The target is a core-binding (CB) domain-containing protein from Desulfobacterales, possibly just one domain of it: MALTIPDHLSAIRSYIEKRYKADETFRDIYSDYLTYLDALRFWSRNSTDVAPVRRREYAQLVSELEKELIQTLKKGSDEAS

The starting binder is an antibody Fv: VH: EVQLQESGPSLVKPSQTLSLTCSVTGDSITNDWWSWIRKFPGNKLEYMGYIDTSGDAEYHPSLKSRISITRDTSKNQHYLQLSSVTTEDTATYYCANYDLEYWGEGTLVTVSA VL: DIVLTQSPATLSVTPGDSVSLSCRASQSLHGILHWYQQKSHESPRLLIKYADYRMSGIPSRFSGSGSGTDFTLSINSVETEDFGMYFCQQSRSNPWTFGGGTKLEIK

The two are predicted to dock like this:
Amino acid sequence: MALTIPDHLSAIRSYIEKRYKADETFRDIYSDYLTYLDALRFWSRNSTDVAPVRRREYAQLVSELEKELIQTLKKGSDEAS
Amino acid sequence: EVQLQESGPSLVKPSQTLSLTCSVTGDSITNDWWSWIRKFPGNKLEYMGYIDTSGDAEYHPSLKSRISITRDTSKNQHYLQLSSVTTEDTATYYCANYDLEYWGEGTLVTVSA
Amino acid sequence: DIVLTQSPATLSVTPGDSVSLSCRASQSLHGILHWYQQKSHESPRLLIKYADYRMSGIPSRFSGSGSGTDFTLSINSVETEDFGMYFCQQSRSNPWTFGGGTKLEIK
Repeated sequence: MALTIPDHLSAIRSYIEKRYKADETFRDIYSDYLTYLDALRFWSRNSTDVAPVRRREYAQLVSELEKELIQTLKKGSDEAS
Repeated sequence: EVQLQESGPSLVKPSQTLSLTCSVTGDSITNDWWSWIRKFPGNKLEYMGYIDTSGDAEYHPSLKSRISITRDTSKNQHYLQLSSVTTEDTATYYCANYDLEYWGEGTLVTVSA
Repeated sequence: DIVLTQSPATLSVTPGDSVSLSCRASQSLHGILHWYQQKSHESPRLLIKYADYRMSGIPSRFSGSGSGTDFTLSINSVETEDFGMYFCQQSRSNPWTFGGGTKLEIK
């Protein structure tokens, strides 16, 4: 899979790609992140009555997983030193 | 308008390789990701896997040892190969885009001695 | 794998009846559940995406609801063109899976 990297994470693209290749736990977390990011993007493009609620729900999940991703990358960096 | 059409043999013998082609018209296959799905007798659907814009594929774990999804961007086609087939692989095979919004017509493949 | 259990297996109704089709997931899907219709000799048709978003061109008599593990497809006032198979499908987790289907048939 060509790994999708959101624009706001582009500065750490190489760290994400390297860790994704090497770490099964990171792959699972990142896959979930992309899944919720896709859902968020879908509801951001659509204007039904429930869309604002859906956007908030998926934005929360994306934010939580992004924090977990970054913390996992920091742990891997410490181990490489 | 994006249109998909499956083609390939309708009869395959056990132990052979099932090979199908999905021809896409109305858009370039480089603009989306592409899936294969099959429907068994008894109306059971199975997602088989997909190929992304880089040409990398991901597969259902139960098929991983015998499935290959590839593409030819110059022909605007993507392909399914399933090796070592048995009668349990008899199904209608569909190609679709990644989001499963656009589907081909489907092609019945019977695996029989 | 996430198992999707659809019930009932068959619904026999008269045109004009309203029905609800159930899809229950073995784990939370966080609303990442989609509904398809497949009529005889046709390819599946995406009706509802992300539990409750009705796709363009789908009649307003179709609606979806649910979150977590319990999802419902509702059809208000079934029309003769609605008879066929209905499947739920999850894209929350790999491998993506389908439910076993509900057959909607004329009584």

The site is mostly helical. It presents a row of aromatic target residues, Y36, F42, W43 and Y58, with the charges of D32 and R54 nearby and a loop carrying N46 and T48. In the starting design the light chain covers this surface, while heavy-chain W33 and D52 rest against M1 at the target's N-terminus. Residues are numbered sequentially along each chain, without an antibody numbering scheme.

All structures and binding effects described here come from computation, and none has been measured. Each trial alters the template, meaning the best design up to that point, and is compared with it.

Trial 1 makes heavy-chain D52I + light-chain R92K, and the pair is predicted to bind more tightly. In CDR-H2, the aspartate lay against target M1, whereas the isoleucine sits against target A2. Heavy-chain Y50 also reaches A2, and heavy-chain W33 gains contact with target T4. In CDR-L3, lysine keeps the arginine's salt bridge to target D32 and its contact with target Y36, but gives up the hydrogen bond to that tyrosine. A nonpolar side chain plausibly suits the target's N-terminal residues better than a carboxylate, though neither swap can be credited alone. Both enter the template.

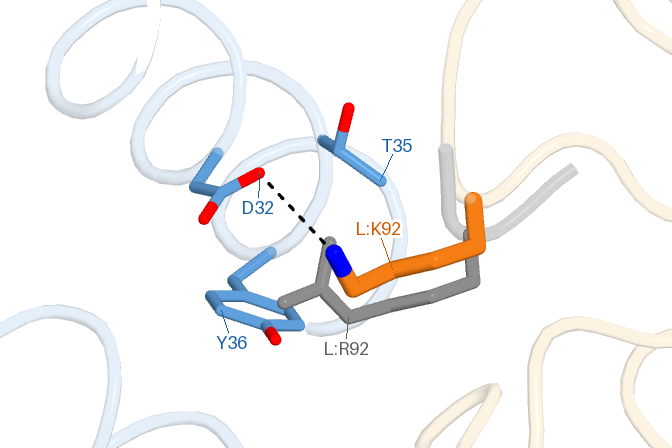
Light-chain R92K beside target D32, T35 and Y36, with the old side chain in gray, the new one in orange and target residues in blue. Only one of the repeated predictions is pictured each time, with dashes for its possible hydrogen bonds; the discussion ignores those that don't recur across predictions.

Trial 2, heavy-chain I52Y, is expected to reduce affinity. The isoleucine fitted against target A2, but the tyrosine only grazes it, and heavy-chain Y50 loses its own contact with A2. A large, flat ring probably cannot settle around the small alanine as a compact aliphatic side chain does. The template keeps I52.

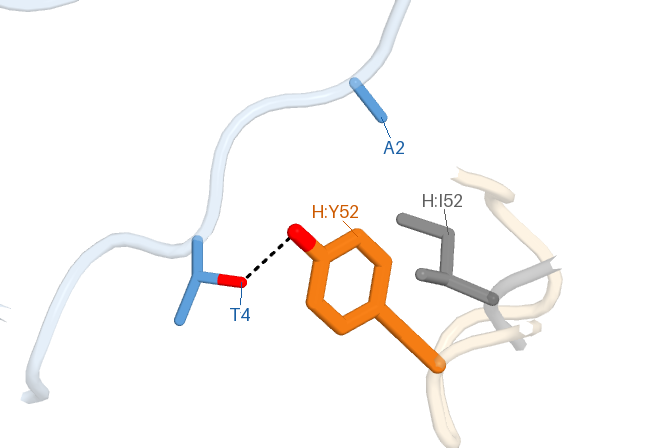
Heavy-chain I52Y with target A2 and T4.

Trial 3 combines light-chain H30F + K92R and comes out far behind in the prediction. In CDR-L1, phenylalanine preserves the histidine's contact with target Y36 and the backbone hydrogen bond to target Y58. Arginine holds the salt bridge to target D32 and recovers its hydrogen bond to Y36, and heavy-chain D56 picks up target M1. These contacts do not explain the drop, nor can it be assigned to one swap. Restoring a hydrogen bond evidently does not guarantee a better prediction, and both swaps are discarded.

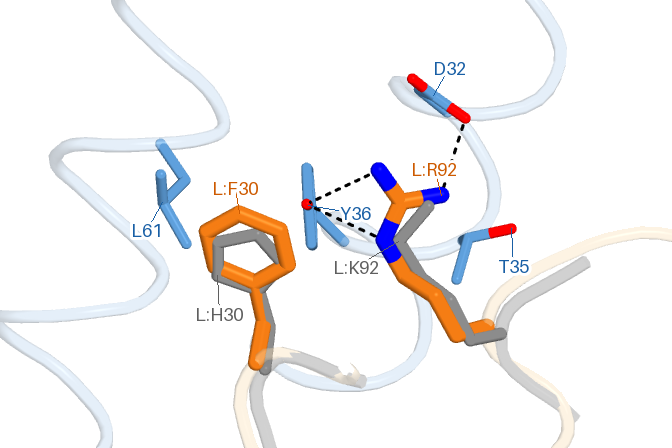
Light-chain H30F + K92R near target D32, T35, Y36 and L61.

In trial 4, light-chain Y50W + Y53F scores far below the template in the prediction. Both tyrosines belong to CDR-L2. Y50 lies across target A39, F42 and W43, while Y53 touches target F42, W43, N46 and T48 and forms a hydrogen bond with N46. The variant cannot be placed reliably on the target, so its contacts are unknown. Tryptophan may be too bulky for the space at 50, and phenylalanine lacks the hydroxyl at 53, but the trial does not separate these possibilities. The template is unchanged.

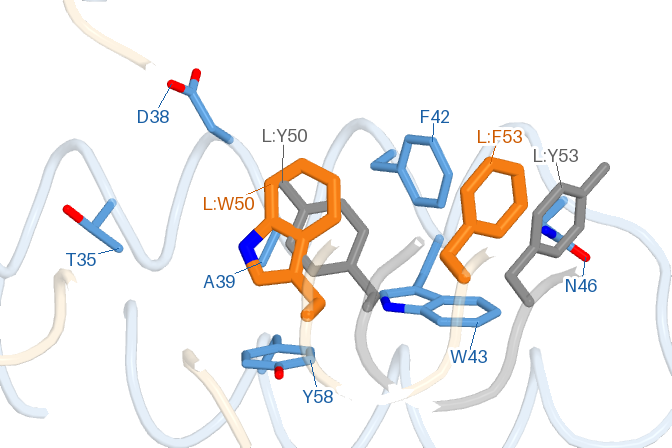
Light-chain Y50W + Y53F among target T35, D38, A39, F42, W43, N46 and Y58.

Trial 5 tries light-chain H30M, which is expected to hurt binding. Methionine retains the contact with target Y36 and the backbone hydrogen bond to target Y58, and it extends to target L61 as well. The added hydrophobic contact therefore brings no net benefit. Histidine's small, polar ring may suit this spot beside the target's tyrosines better than a flexible nonpolar chain, although the contacts alone do not show why. H30 stays.

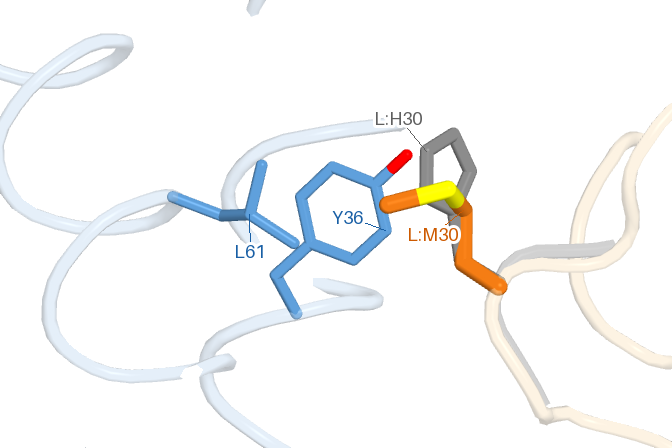
Light-chain H30M next to target Y36 and L61.

Trial 6, light-chain Y53G, is expected to enhance affinity. Removing the ring sacrifices the side chain's contacts with target F42, W43, N46 and T48, including the hydrogen bond to N46, and glycine only brushes this patch. Its neighbours in CDR-L2 take over: light-chain D52 now meets target W43, light-chain R54 makes a backbone hydrogen bond to target N46, and light-chain M55 rests on target F42. The likely reading is that the tyrosine held the rest of the loop away from the surface, and that glycine gives it the room or flexibility to come closer. G53 joins the template.

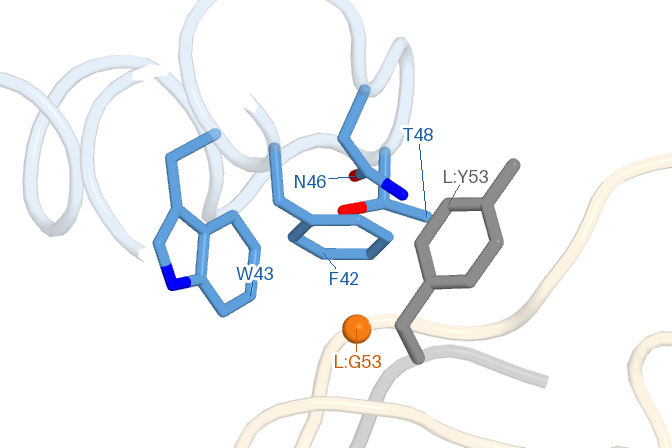
Light-chain Y53G facing target F42, W43, N46 and T48.

With trial 7, light-chain G31D, the design is predicted to bind much more weakly. This CDR-L1 glycine makes only slight contact with target Y58, and the aspartate variant yields no trustworthy model of the complex. A position with so little contact can still be short of space. Here a carboxylate would probably be crowded against the target's aromatic residues, where shedding its water is costly. The swap is dropped.

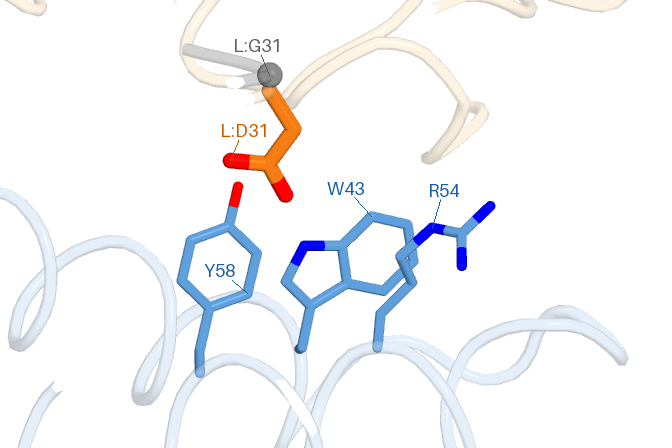
Light-chain G31D, laid onto the earlier design's pose, with target W43, R54 and Y58.

Trial 8 pairs light-chain H30V + K92M and falls far behind in the prediction. In the template, H30 lies against target Y36 and hydrogen-bonds through the backbone to target Y58, while K92 forms the salt bridge with target D32. No dependable binding geometry emerges for the variant. Methionine resembles lysine in shape but has no charge to offer D32, and valine replaces a polar ring with a short, branched group. Either change could be responsible, and neither is kept.

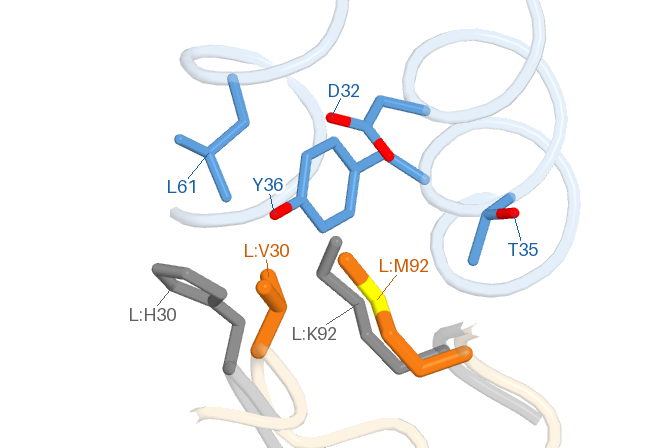
Light-chain H30V + K92M, laid onto the earlier design's pose, near target D32, T35, Y36 and L61.

Trial 9, light-chain D52R + R54Q, is expected to reduce affinity sharply. Light-chain D52 touches target W43 and forms a salt bridge with target R54, and the light chain's own R54 makes the backbone hydrogen bond to target N46. The variant's position on the target is too uncertain to read contacts from. Charge reversal at 52 is the natural suspect, since it would put one arginine opposite another, while glutamine could in principle keep a backbone bond. That remains an inference from a double swap, and the template retains both residues.

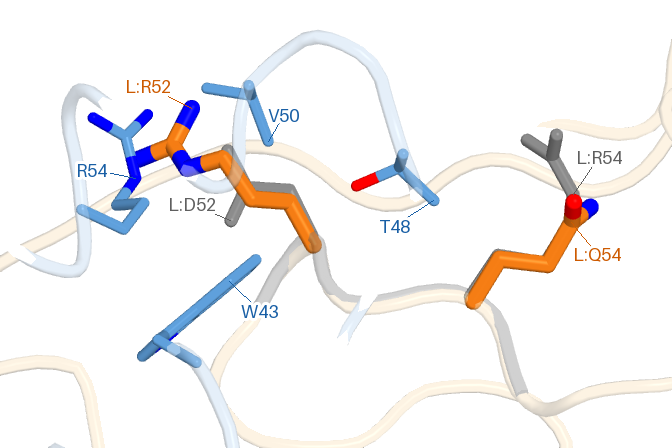
Light-chain D52R + R54Q, laid onto the earlier design's pose, with target W43, T48, V50 and R54.

Trial 10 makes the framework swap light-chain K49I, which is expected to hurt binding badly. Lysine and isoleucine both contact target F42. The visible losses are elsewhere: heavy-chain Y50 no longer touches target A2 or hydrogen-bonds to its backbone, and heavy-chain E58 also loses A2. A branched side chain at the base of CDR-L2 may shift how the whole Fv sits, loosening its hold on the target's N-terminus. Although a hydrophobic residue looks like a natural partner for phenylalanine, lysine remains in the template.

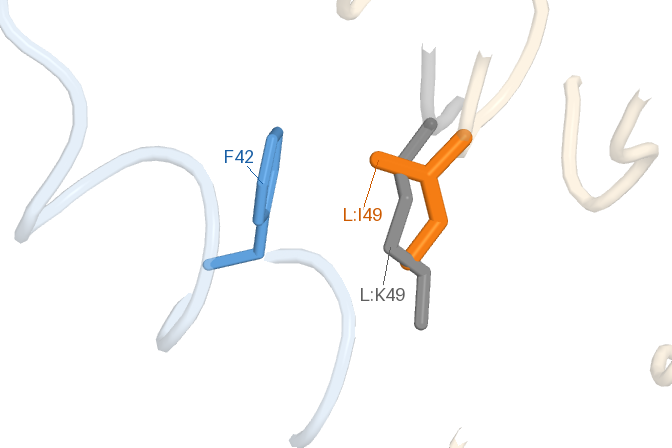
Light-chain K49I against target F42.

In trial 11, light-chain I32V + Y50D is predicted to bind far more weakly. I32, in CDR-L1, contacts target T35, Y36 and Y58, and Y50 covers target A39, F42 and W43. The prediction finds no convincing placement for the variant. Valine shortens one nonpolar contact, and aspartate replaces a broad ring with a small charged group facing a hydrophobic patch. The second change is chemically the harsher, but their effects are not isolated. Both are rejected.

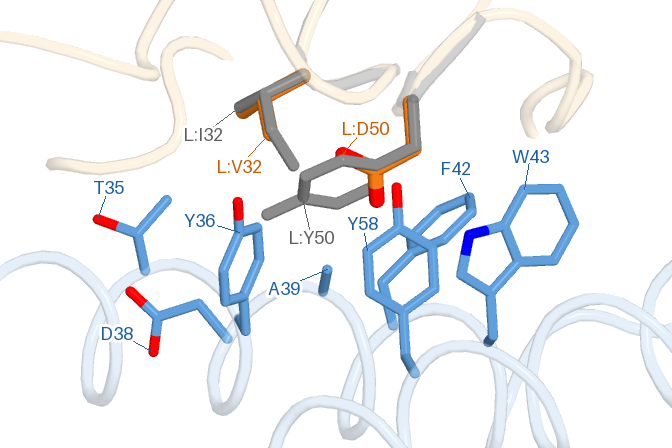
Light-chain I32V + Y50D, laid onto the earlier design's pose, among target T35, Y36, D38, A39, F42, W43 and Y58.

Trial 12, light-chain G31A, comes out ahead in the prediction. Like glycine, alanine only skims target Y58. The change shows up next door, where light-chain H30 trades its backbone hydrogen bond to Y58 for a packing contact with that residue. A methyl group may steady the loop or nudge it into a better fit, without the extra bulk and charge that aspartate brought to the same position. A31 is carried into the template.

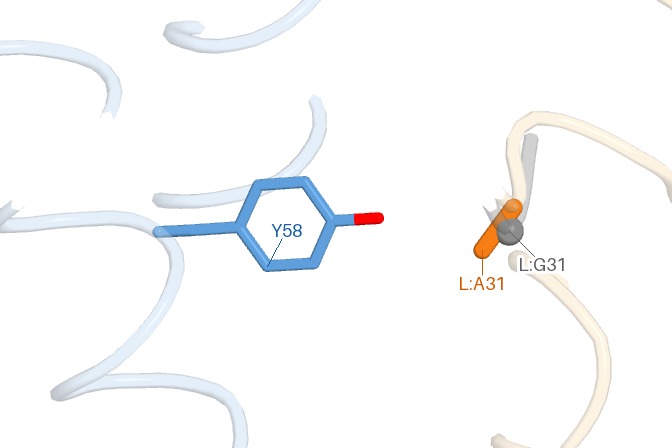
Light-chain G31A beside target Y58.

Trial 13 is light-chain D52M, and predicted affinity falls steeply. The salt bridge to target R54 disappears, and methionine makes only glancing contact with target W43, V50 and R54. Light-chain H30 gains a hydrogen bond to target Y36, but heavy-chain Y50 and E58 lose their hold on target A2. This single swap shows that position 52 matters in its own right, most likely because its negative charge anchors CDR-L2 to the target's arginine. That also fits the result of the charge reversal in trial 9. D52 is retained.

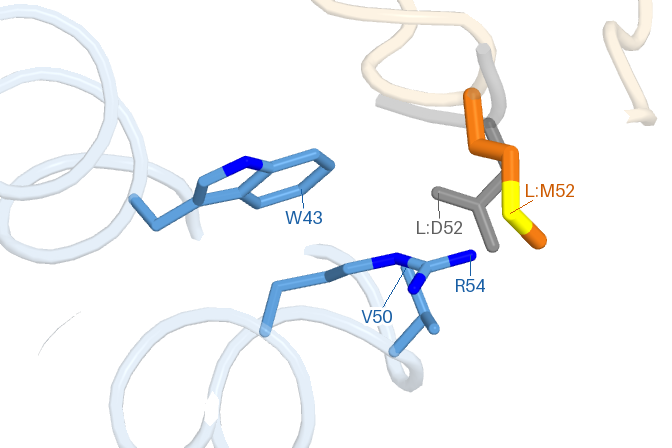
Light-chain D52M with target W43, V50 and R54.

Trial 14 restores the original tyrosine with light-chain G53Y and scores far below the template in the prediction. Glycine lies lightly against target F42, W43 and N46, while the tyrosine variant has no reliable bound arrangement. The direction agrees with trial 6 and with the idea that this loop fits better without the ring. The severity is harder to explain, because earlier designs carrying Y53 did settle on the target. This variant differs from the trial 1 design only by light-chain A31, so the two positions may be coupled. The template keeps glycine.

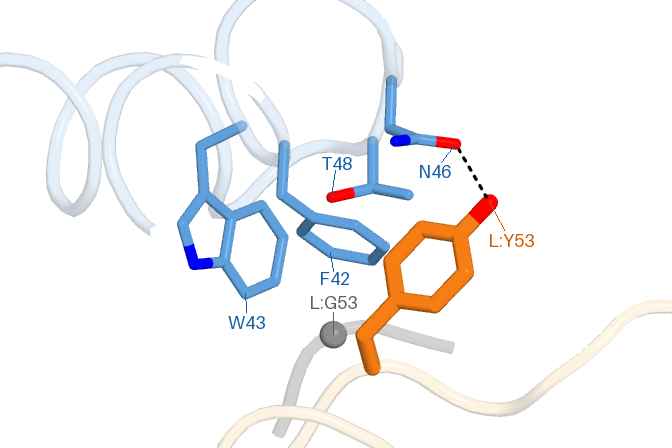
Light-chain G53Y near target F42, W43, N46 and T48.

Trial 15, light-chain H30L, is expected to lower affinity. Histidine now contacts both target Y36 and Y58, whereas leucine reaches only Y36. Losing Y58 may contribute, but methionine also fell behind while keeping its contacts. A reading that covers both, and is compatible with the double swaps containing phenylalanine and valine, is that this position prefers a polar ring to a purely hydrophobic side chain. H30 stays in place.

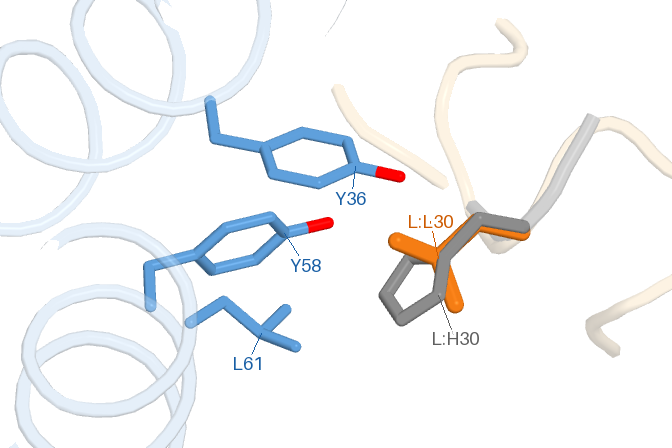
Light-chain H30L with target Y36, Y58 and L61.

The best design overall is the template from trial 12, which carries heavy-chain D52I and light-chain G31A + Y53G + R92K. It is predicted to bind much more tightly than the starting design, and its interface is modelled with confidence.

Its sequence is: VH: EVQLQESGPSLVKPSQTLSLTCSVTGDSITNDWWSWIRKFPGNKLEYMGYIITSGDAEYHPSLKSRISITRDTSKNQHYLQLSSVTTEDTATYYCANYDLEYWGEGTLVTVSA VL: DIVLTQSPATLSVTPGDSVSLSCRASQSLHAILHWYQQKSHESPRLLIKYADGRMSGIPSRFSGSGSGTDFTLSINSVETEDFGMYFCQQSKSNPWTFGGGTKLEIK

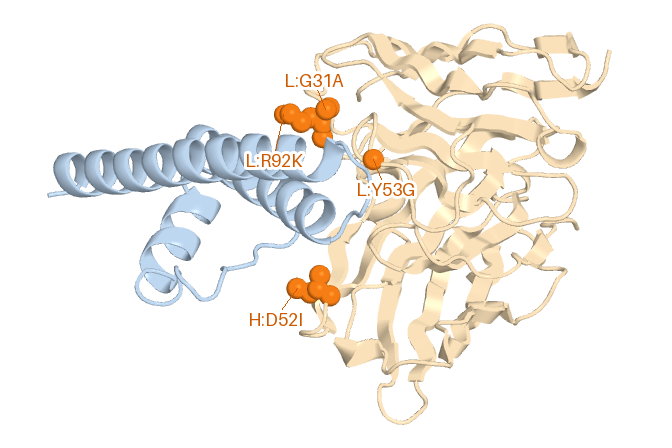
The whole final complex, with the target in pale blue, the binder in pale orange and the side chains that differ from the start as orange spheres.

Against this target, the predictions favor a light chain that covers the aromatic surface and pairs with the charge on either side of it. Light-chain I32 supplies a nonpolar contact with target T35 and Y36, and light-chain Y50 lays a ring over target A39, F42 and W43, although both were changed only in double swaps. Light-chain K49 and M55 meet target F42, and light-chain H30 fits against target Y36 and Y58 better than the hydrophobic replacements tried. An acid at light-chain 52 is favored opposite target R54. A positive residue at light-chain 92 pairs with target D32, with lysine present in the best design, though never tested alone.

The predictions also favor small residues at two light-chain positions: alanine at 31, and glycine at 53, which appears to let CDR-L2 lie close to target F42 and N46. On the heavy chain, they favor a compact aliphatic residue at 52, which joins Y50 and E58 around target A2 while W33 contacts target T4. The changes to avoid are a bulky ring at heavy-chain 52 or light-chain 53, an acid at light-chain 31, loss of the acid at light-chain 52, and hydrophobic replacements for light-chain H30 or K49 chosen simply because the target surface nearby is aromatic.